Engineer: The target is a response regulatory domain-containing protein from Oxalobacteraceae.

Target sequence: MPTILIAEDNLDAMESLTEVLRTEGYAVLAAQDGQVAIEIAKVFKPDVVLTDIDMPNLDGLSLCFQIKANADLANIPVVLLSGRLPIYQPEGVFDVIQKPMLIEEVLSSVRAAVRHSKTSRMESEICTS

Starting binder: SRREKMEEIFEEILADFKASGGDLAAAVRRILAETEKNGFSDEEKAEFKDKRKAAIIEWQAQQ

Computed backbone of the complex, before any changes:
């Protein structure tokens, strides 16, 4: 069962995202800021990180950077939720979803990220054989 | 034994997680601290991770 780490400081948004993803058969780990998110990622190594950009303590861009800088986590795709314009995809980010977001946009992006996570793990295993 | 110590640490953390009503942030912070303090190998960390994840999911399913 793929595990999605959601980093979101807005409790209503967190609840909505969690419900949507669990209904689709994903396990969800929730973090209310980027610092908690990186700590959860280190322990449980989720298949995908879905993060808001604007969060206290450690923002979503900084979270993405730390994930990509950690060799054990670098293969985990990070999807950003952006309320900023213009939308641009920073280096190392798998996808960006513009707010206000549609449920189908979230599900489509997460499904693609899960697929990418599985492919990246397989390629890494081949390279180390 | 090192394995026995690891299992005792895990059981304490799981007990605290349940007593807190499922405070995942606290559990994760303690796992990270104990892992660093004890210097667990990559293999030990992976086994510890799998057991912790499974136990948490099982407990949440019972709620």
């Amino acid at each position: 069962m793929p595990t999605i780490l959601i980093a979101e400081d807005n409790l209503d948004a967190m609840e909505s995202l969690t419900e949507v993803l669990r209904t689709e058969g994903y396990a969800v780990l929730a973090a209310q800021d980027g610092q908690v998110a990186i700590e959860i990622a280190k322990v449980f190594k989720p298949d995908v990180v879905l993060t808001d950009i604007d969060m206290p303590n450690l923002d979503g861009l900084s979270l993405c950077f730390q994930i990509k800088a950690n060799a054990d986590l670098a293969n985990i795709p990070v999807v950003l939720l952006s309320g900023r314009l213009p939308i641009y995809q920073p280096e190392g980010v798998f996808d960006v979803i513009q707010k206000p977001m549609l449920i189908e946009e979230v599900l489509s992006s997460v499904r693609a990220a899960v697929r990418h996570s599985k492919t990246s793990r397989m390629e890494s295993e081949i390279c180390t054989s | 034994s090192r394995r026995e110590k690891m299992e005792e640490i895990f059981e304490e953390i799981l007990a605290d997680f349940k007593a807190s009503g499922g405070d995942l942030a606290a559990a994760v912070r303690r796992i990270l601290a104990e892992t660093e303090k004890n210097g667990f190998s990559d293999e030990e960390k992976a086994e510890f991770k799998d057991k912790r994840k499974a136990a948490i999911i099982e407990w949440q399913a019972q709620q």

Analyst: Every structure and binding outcome here is computed, and nothing is measured.

Engineer: The first round edits the binder with R29Y+I31M+K53T. R29 forms a salt bridge with target E39, I31 rests on target V43, and K53 hydrogen-bonds to target T3 while lying against F44. What happens?

Analyst: The variant is predicted to bind far more weakly, so the starting binder stays as the template, the best design so far. No reliable pose emerges. Losing the salt bridge could matter, but the edits cannot be separated.

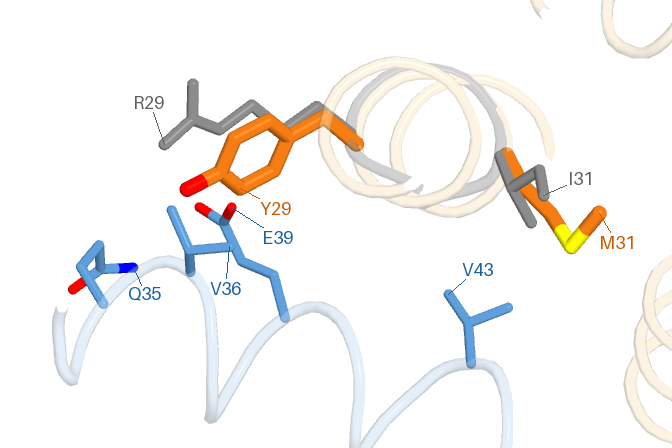
R29Y and I31M overlaid on the template's pose near target Q35, V36, E39 and V43, with old side chains gray, new ones orange and target residues blue. Throughout, dashed lines are the polar contacts of just the one model drawn; the description keeps to bonds found in a majority of the models.

Engineer: What about K51M+I57L? Neither old residue, both in helix 3, keeps contact with the target.

Analyst: Predicted binding is about the same, and the template stays. M51 makes no lasting contact and L57 only grazes target L29. Binder K49 gains a hydrogen bond to the backbone of target K42, without evident benefit.

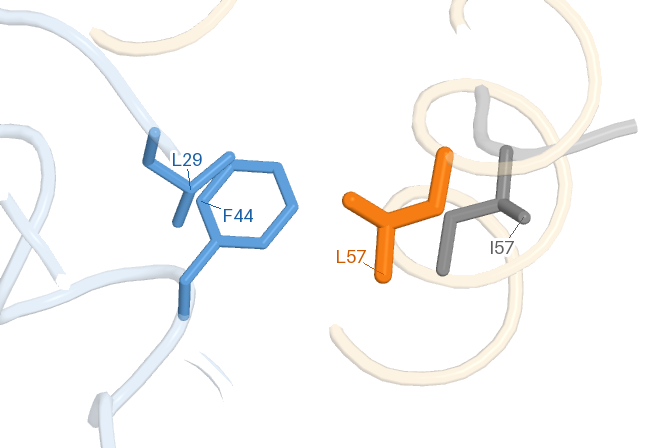
I57L beside target L29 and F44.

Engineer: And R3E+K49Y+I57L? Of the old residues, only K49 in helix 3 steadily touches the target, at F44.

Analyst: This design is predicted to bind far more tightly and becomes the template. Y49 lies against target K42 and V43, L57 meets target L29 and F44, and binder K53 gains a hydrogen bond to the F44 backbone. E3 has no steady partner. Better coverage of a nonpolar patch is a plausible reason, though I57L brought no gain alongside K51M.

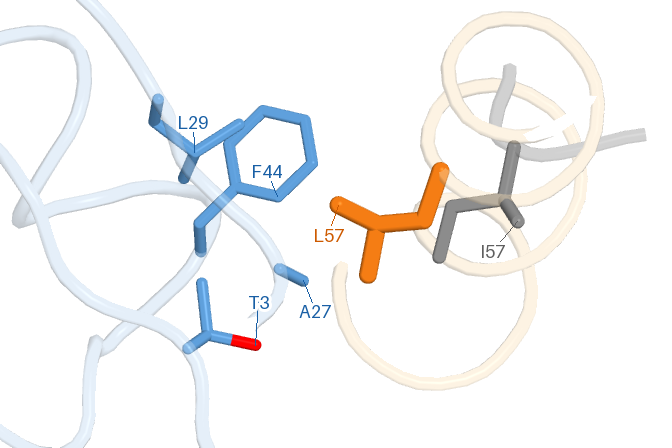
I57L with target T3, A27, L29 and F44.

Engineer: Next is V28T+A46L+K53Y. V28 in helix 2 nestles among target E39, I40, V43 and F44. A46 skims target K45, and K53 holds target F44.

Analyst: It is predicted to bind far more weakly, with no dependable pose. Threonine would put a hydroxyl into a largely nonpolar site, which may be costly, but the other edits could also be responsible.

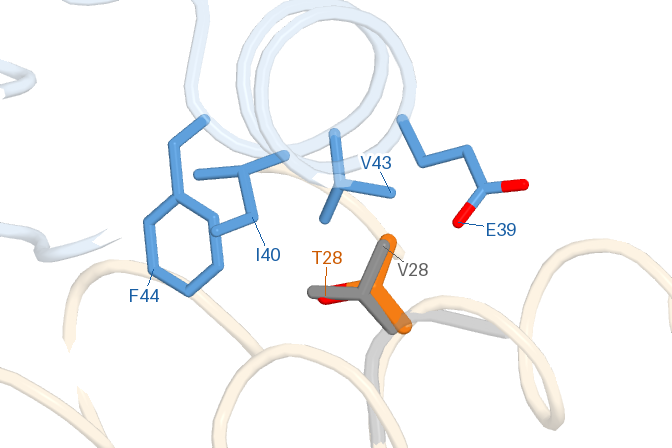
V28T superimposed on the template's pose, with target E39, I40, V43 and F44.

Engineer: How does L24F+K53E fare? L24 in helix 2 touches target L29, I40 and F44, and K53 has its hydrogen bond to the F44 backbone.

Analyst: The pair is predicted to bind far more weakly, and its placement is uncertain. Phenylalanine might crowd the leucine's site, and glutamate's charged side chain cannot donate that hydrogen bond, but neither effect is isolated.

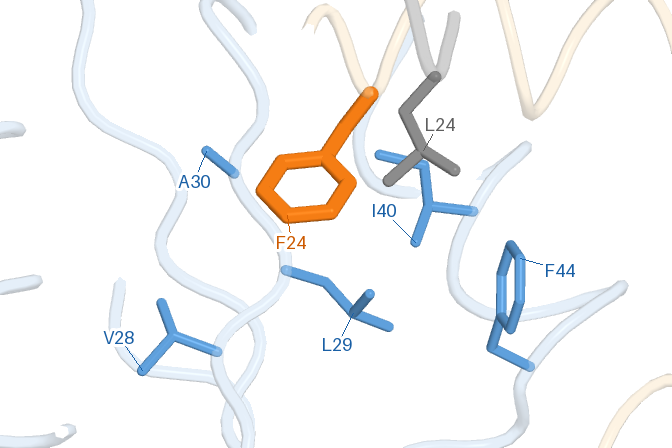
L24F among target V28, L29, A30, I40 and F44.

Engineer: Then L32F+K53R+L57I. L32 in helix 2 sits on target E39 and V43, K53 on target F44, and L57 on target L29 and F44.

Analyst: The binder is predicted to bind far more weakly and finds no convincing pose. Each edit preserves charge or nonpolar character, which suggests that shape matters somewhere among these positions.

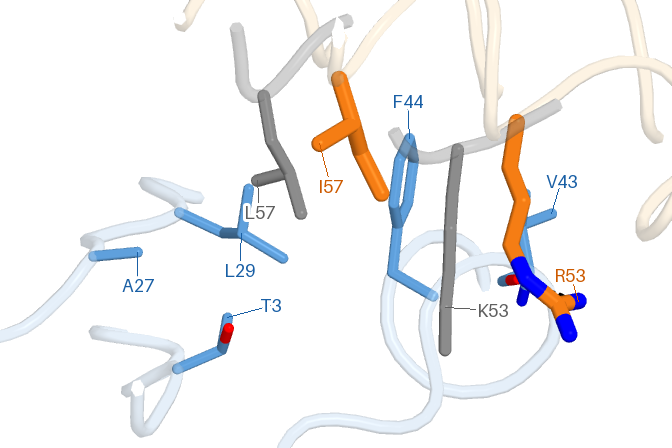
L57I and K53R with target T3, A27, L29, V43 and F44.

Engineer: What does L57R do alone, replacing the leucine against target L29 and F44?

Analyst: It is predicted to bind more weakly. R57 keeps target F44 and hydrogen-bonds to T3 but loses L29, while binder L32 picks up target K42. The new bond probably does not repay placing a charge beside nonpolar side chains.

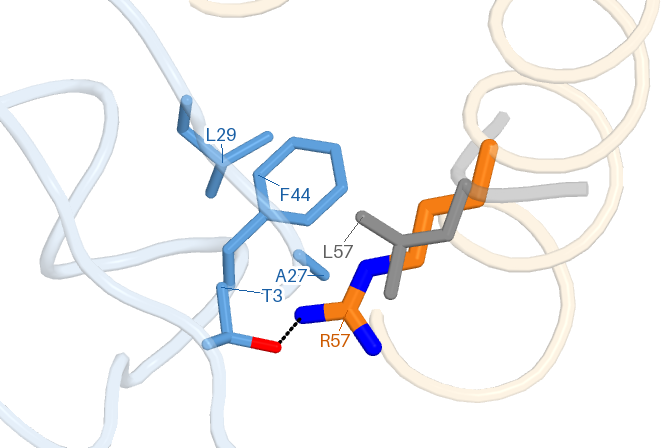
L57R near target T3, A27, L29 and F44.

Engineer: Consider A26K+A46K+Q60D. A26 has no steady contact, A46 brushes target K45, and Q60 lightly touches target R22, V28 and L29.

Analyst: This combination is predicted to bind far more weakly. None of the new residues holds on to the target, and losing such faint contacts does not readily explain so large a drop.

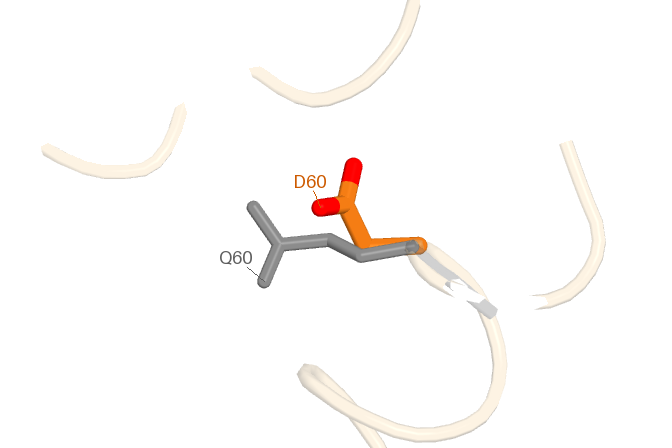
Q60D, with the old binder overlaid on the new pose and no target residue close enough to draw.

Engineer: And L32R? The leucine lies across E39 and V43 on the target's helix.

Analyst: With arginine, the design is predicted to bind more weakly. R32 still touches target V43 but sits near the positive charge of target K42, and binder Y49 loses its contact with that lysine. Repulsion is a likely cause.

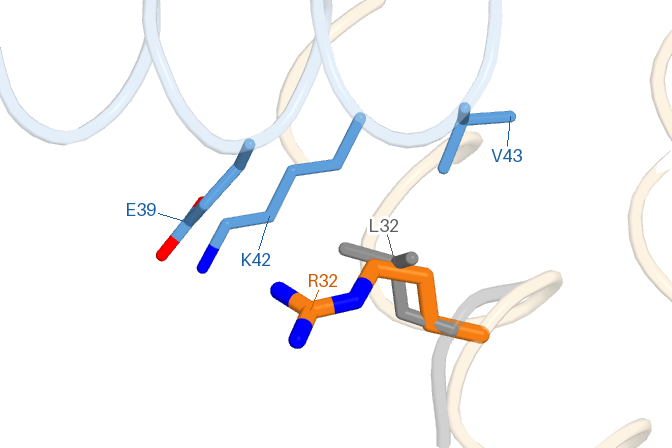
L32R beside target E39, K42 and V43.

Engineer: Now F10H+A46K+L57I. F10 in helix 1 has no regular target contact, A46 grazes target K45, and L57 covers target L29 and F44.

Analyst: The variant is predicted to bind far more weakly. I57 touches target A27 instead, binder Y49 loses target K42, and neither H10 nor K46 engages. Isoleucine's branching may fit poorly, or histidine may disturb the binder's own fold.

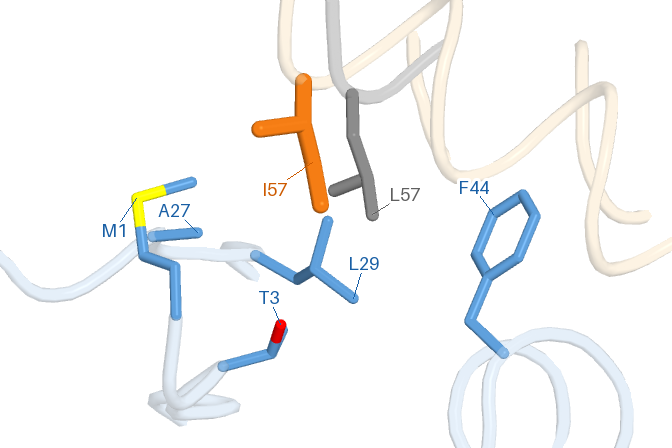
L57I with target M1, T3, A27, L29 and F44.

Engineer: What about R52M? This helix 3 arginine has no lasting target contact.

Analyst: It is predicted to bind more tightly, and the edit joins the template. M52 reaches target F44, and a flexible, nonpolar side chain plausibly suits that ring. Nearby, binder K53 adds target T3, L57 moves from target L29 to A27, L24 loses target F44, and Y49 loses target K42.

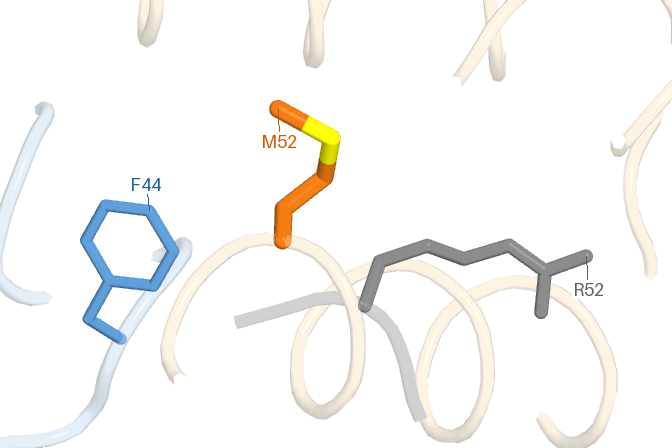
R52M beside target F44.

Engineer: Next is Q60H, where glutamine just brushes target R22, V28 and L29.

Analyst: The histidine version is predicted to bind far more weakly. H60 grazes only target R22, binder L32 loses target E39, and binder K53 gains a hydrogen bond to target T3. These small shifts leave the size of the loss unexplained.

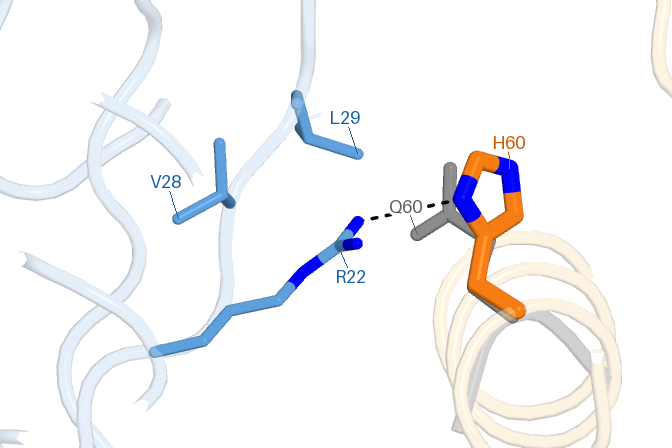
Q60H near target R22, V28 and L29.

Engineer: How about Y49L? The tyrosine now rests on target V43.

Analyst: That design is predicted to bind far more weakly. L49 also rests on target V43, so the contacts offer no explanation. Leucine's shape or its lack of a polar group might be involved.

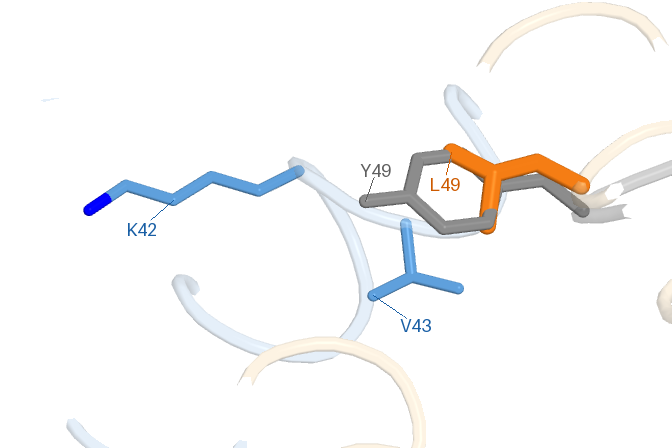
Y49L with target K42 and V43.

Engineer: Take V28P+K53W+L57I. V28 sits among target E39, I40, V43 and F44, K53 contacts target T3 and F44, and L57 touches target A27.

Analyst: It is predicted to bind far more weakly, without a trustworthy pose. Proline could distort helix 2 and tryptophan could crowd the interface, though the blame cannot be assigned.

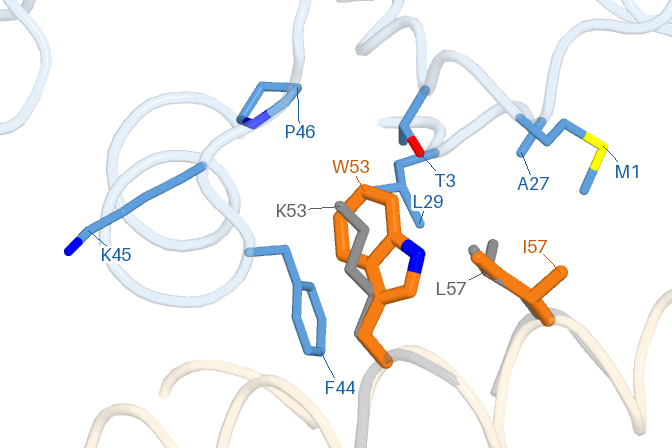
K53W and L57I overlaid on the template's pose, with target M1, T3, A27, L29, F44, K45 and P46.

Engineer: And A46K+Y49N? A46 now has no steady partner, and Y49 leans on target V43.

Analyst: This pair is predicted to bind more tightly, so both edits enter the template. N49 keeps target V43 and adds a hydrogen bond to its backbone, while binder I31 gains target F44. K46 makes no persistent contact. The short amide seems well placed for that bond, although a contribution from K46 cannot be excluded.

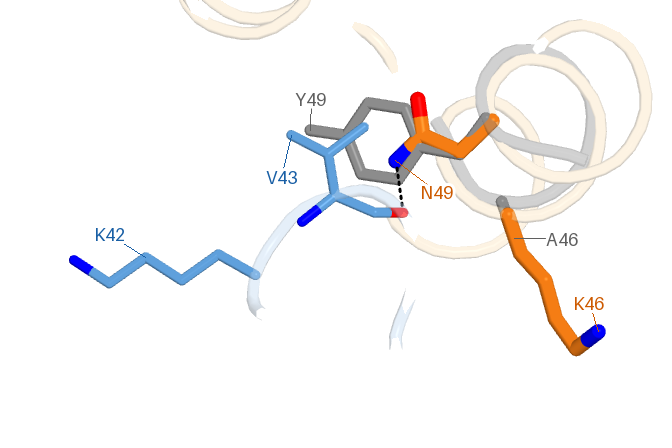
Y49N and A46K with target K42 and V43.

Engineer: What does L57M do? The leucine contacts target A27.

Analyst: The result is predicted to bind more weakly, even though M57 spreads over target T3, A27 and L29. Holding a more flexible chain in place may cost more than the wider contact returns.

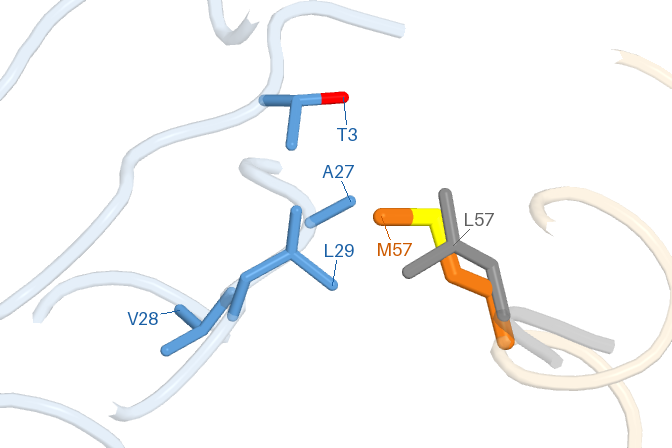
L57M near target T3, A27, V28 and L29.

Engineer: Then A25K, in helix 2, where alanine touches target V36?

Analyst: Predicted binding is essentially unchanged, and the template keeps alanine. K25 still touches target V36, perhaps through its hydrocarbon stem with the charge left in water.

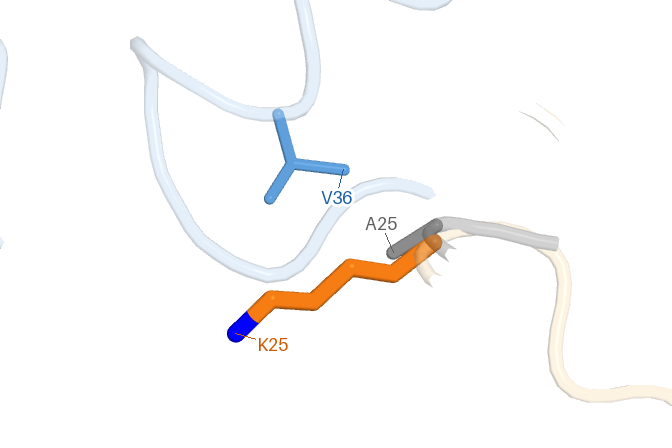
A25K beside target V36.

Engineer: Now L24M+M52L+L57G. L24 lies on target L29 and I40, M52 on target F44, and L57 on target A27.

Analyst: This one is predicted to bind far more weakly. M24 retains only target I40, while L52 and G57 disengage. Binder I56 loses target F44, although N49 gains it, and K53's hydrogen bond moves from the F44 backbone to target T3. Thinner nonpolar packing is the likely problem, and glycine may also loosen the helix.

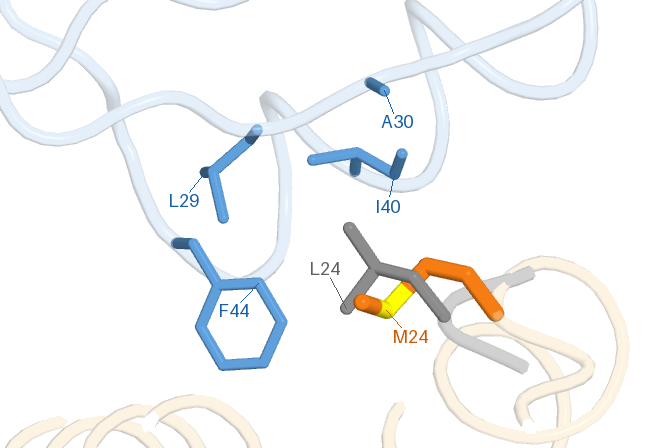
L24M among target L29, A30, I40 and F44.

Engineer: What about K53L alone? The lysine lies against target T3 and F44 and hydrogen-bonds to the F44 backbone.

Analyst: It is predicted to bind about as tightly, and the template keeps lysine. L53 gives up the hydrogen bond and settles against target L29 and F44, so nonpolar contact apparently compensates. The earlier losses involving K53 therefore do not show that lysine is required.

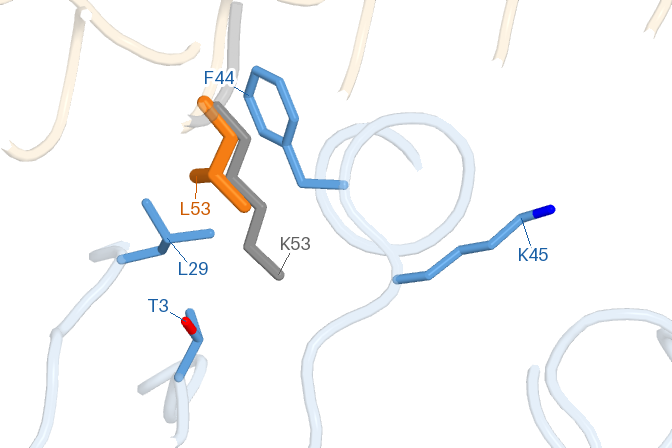
K53L with target T3, L29, F44 and K45.

Engineer: Which design is best overall?

Analyst: The current template, which carries R3E+A46K+K49N+R52M+I57L relative to the start. It is predicted to bind far more tightly than the starting binder, with a confidently modelled interface.

Final sequence: SREEKMEEIFEEILADFKASGGDLAAAVRRILAETEKNGFSDEEKKEFNDKMKAAILEWQAQQ

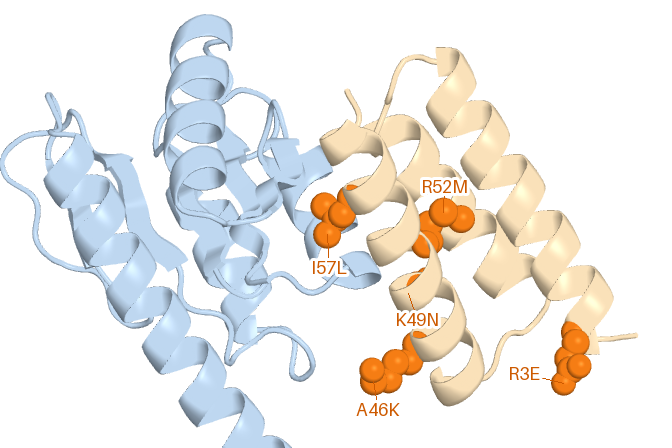
The whole final complex, with the target pale blue, the binder pale orange and side chains that differ from the start as orange spheres.

Engineer: What does this target want from a binder?

Analyst: The predictions favor nonpolar cover over target I40, V43 and F44, extending to L29 and A27 on the neighboring strand. Binder helix 2 supplies L24, V28, I31 and L32, flanked by R29's salt bridge to target E39. Most of these change only in combinations, so their individual needs remain uncertain. Position 25 accepts alanine or lysine.

On binder helix 3, M52, K53 and I56 gather around target F44. The predictions favor methionine over arginine at 52, lysine or leucine at 53, and leucine over arginine or methionine at 57. At 49 they favor asparagine bonding to the backbone of target V43, at least alongside binder K46. Glutamine is worth keeping at 60 despite its light contact.

They disfavor a positive charge at binder position 32 near target K42, leucine at 49 and histidine at 60. Proline or glycine in the contacting helices also looks risky, though that evidence comes only from combined edits.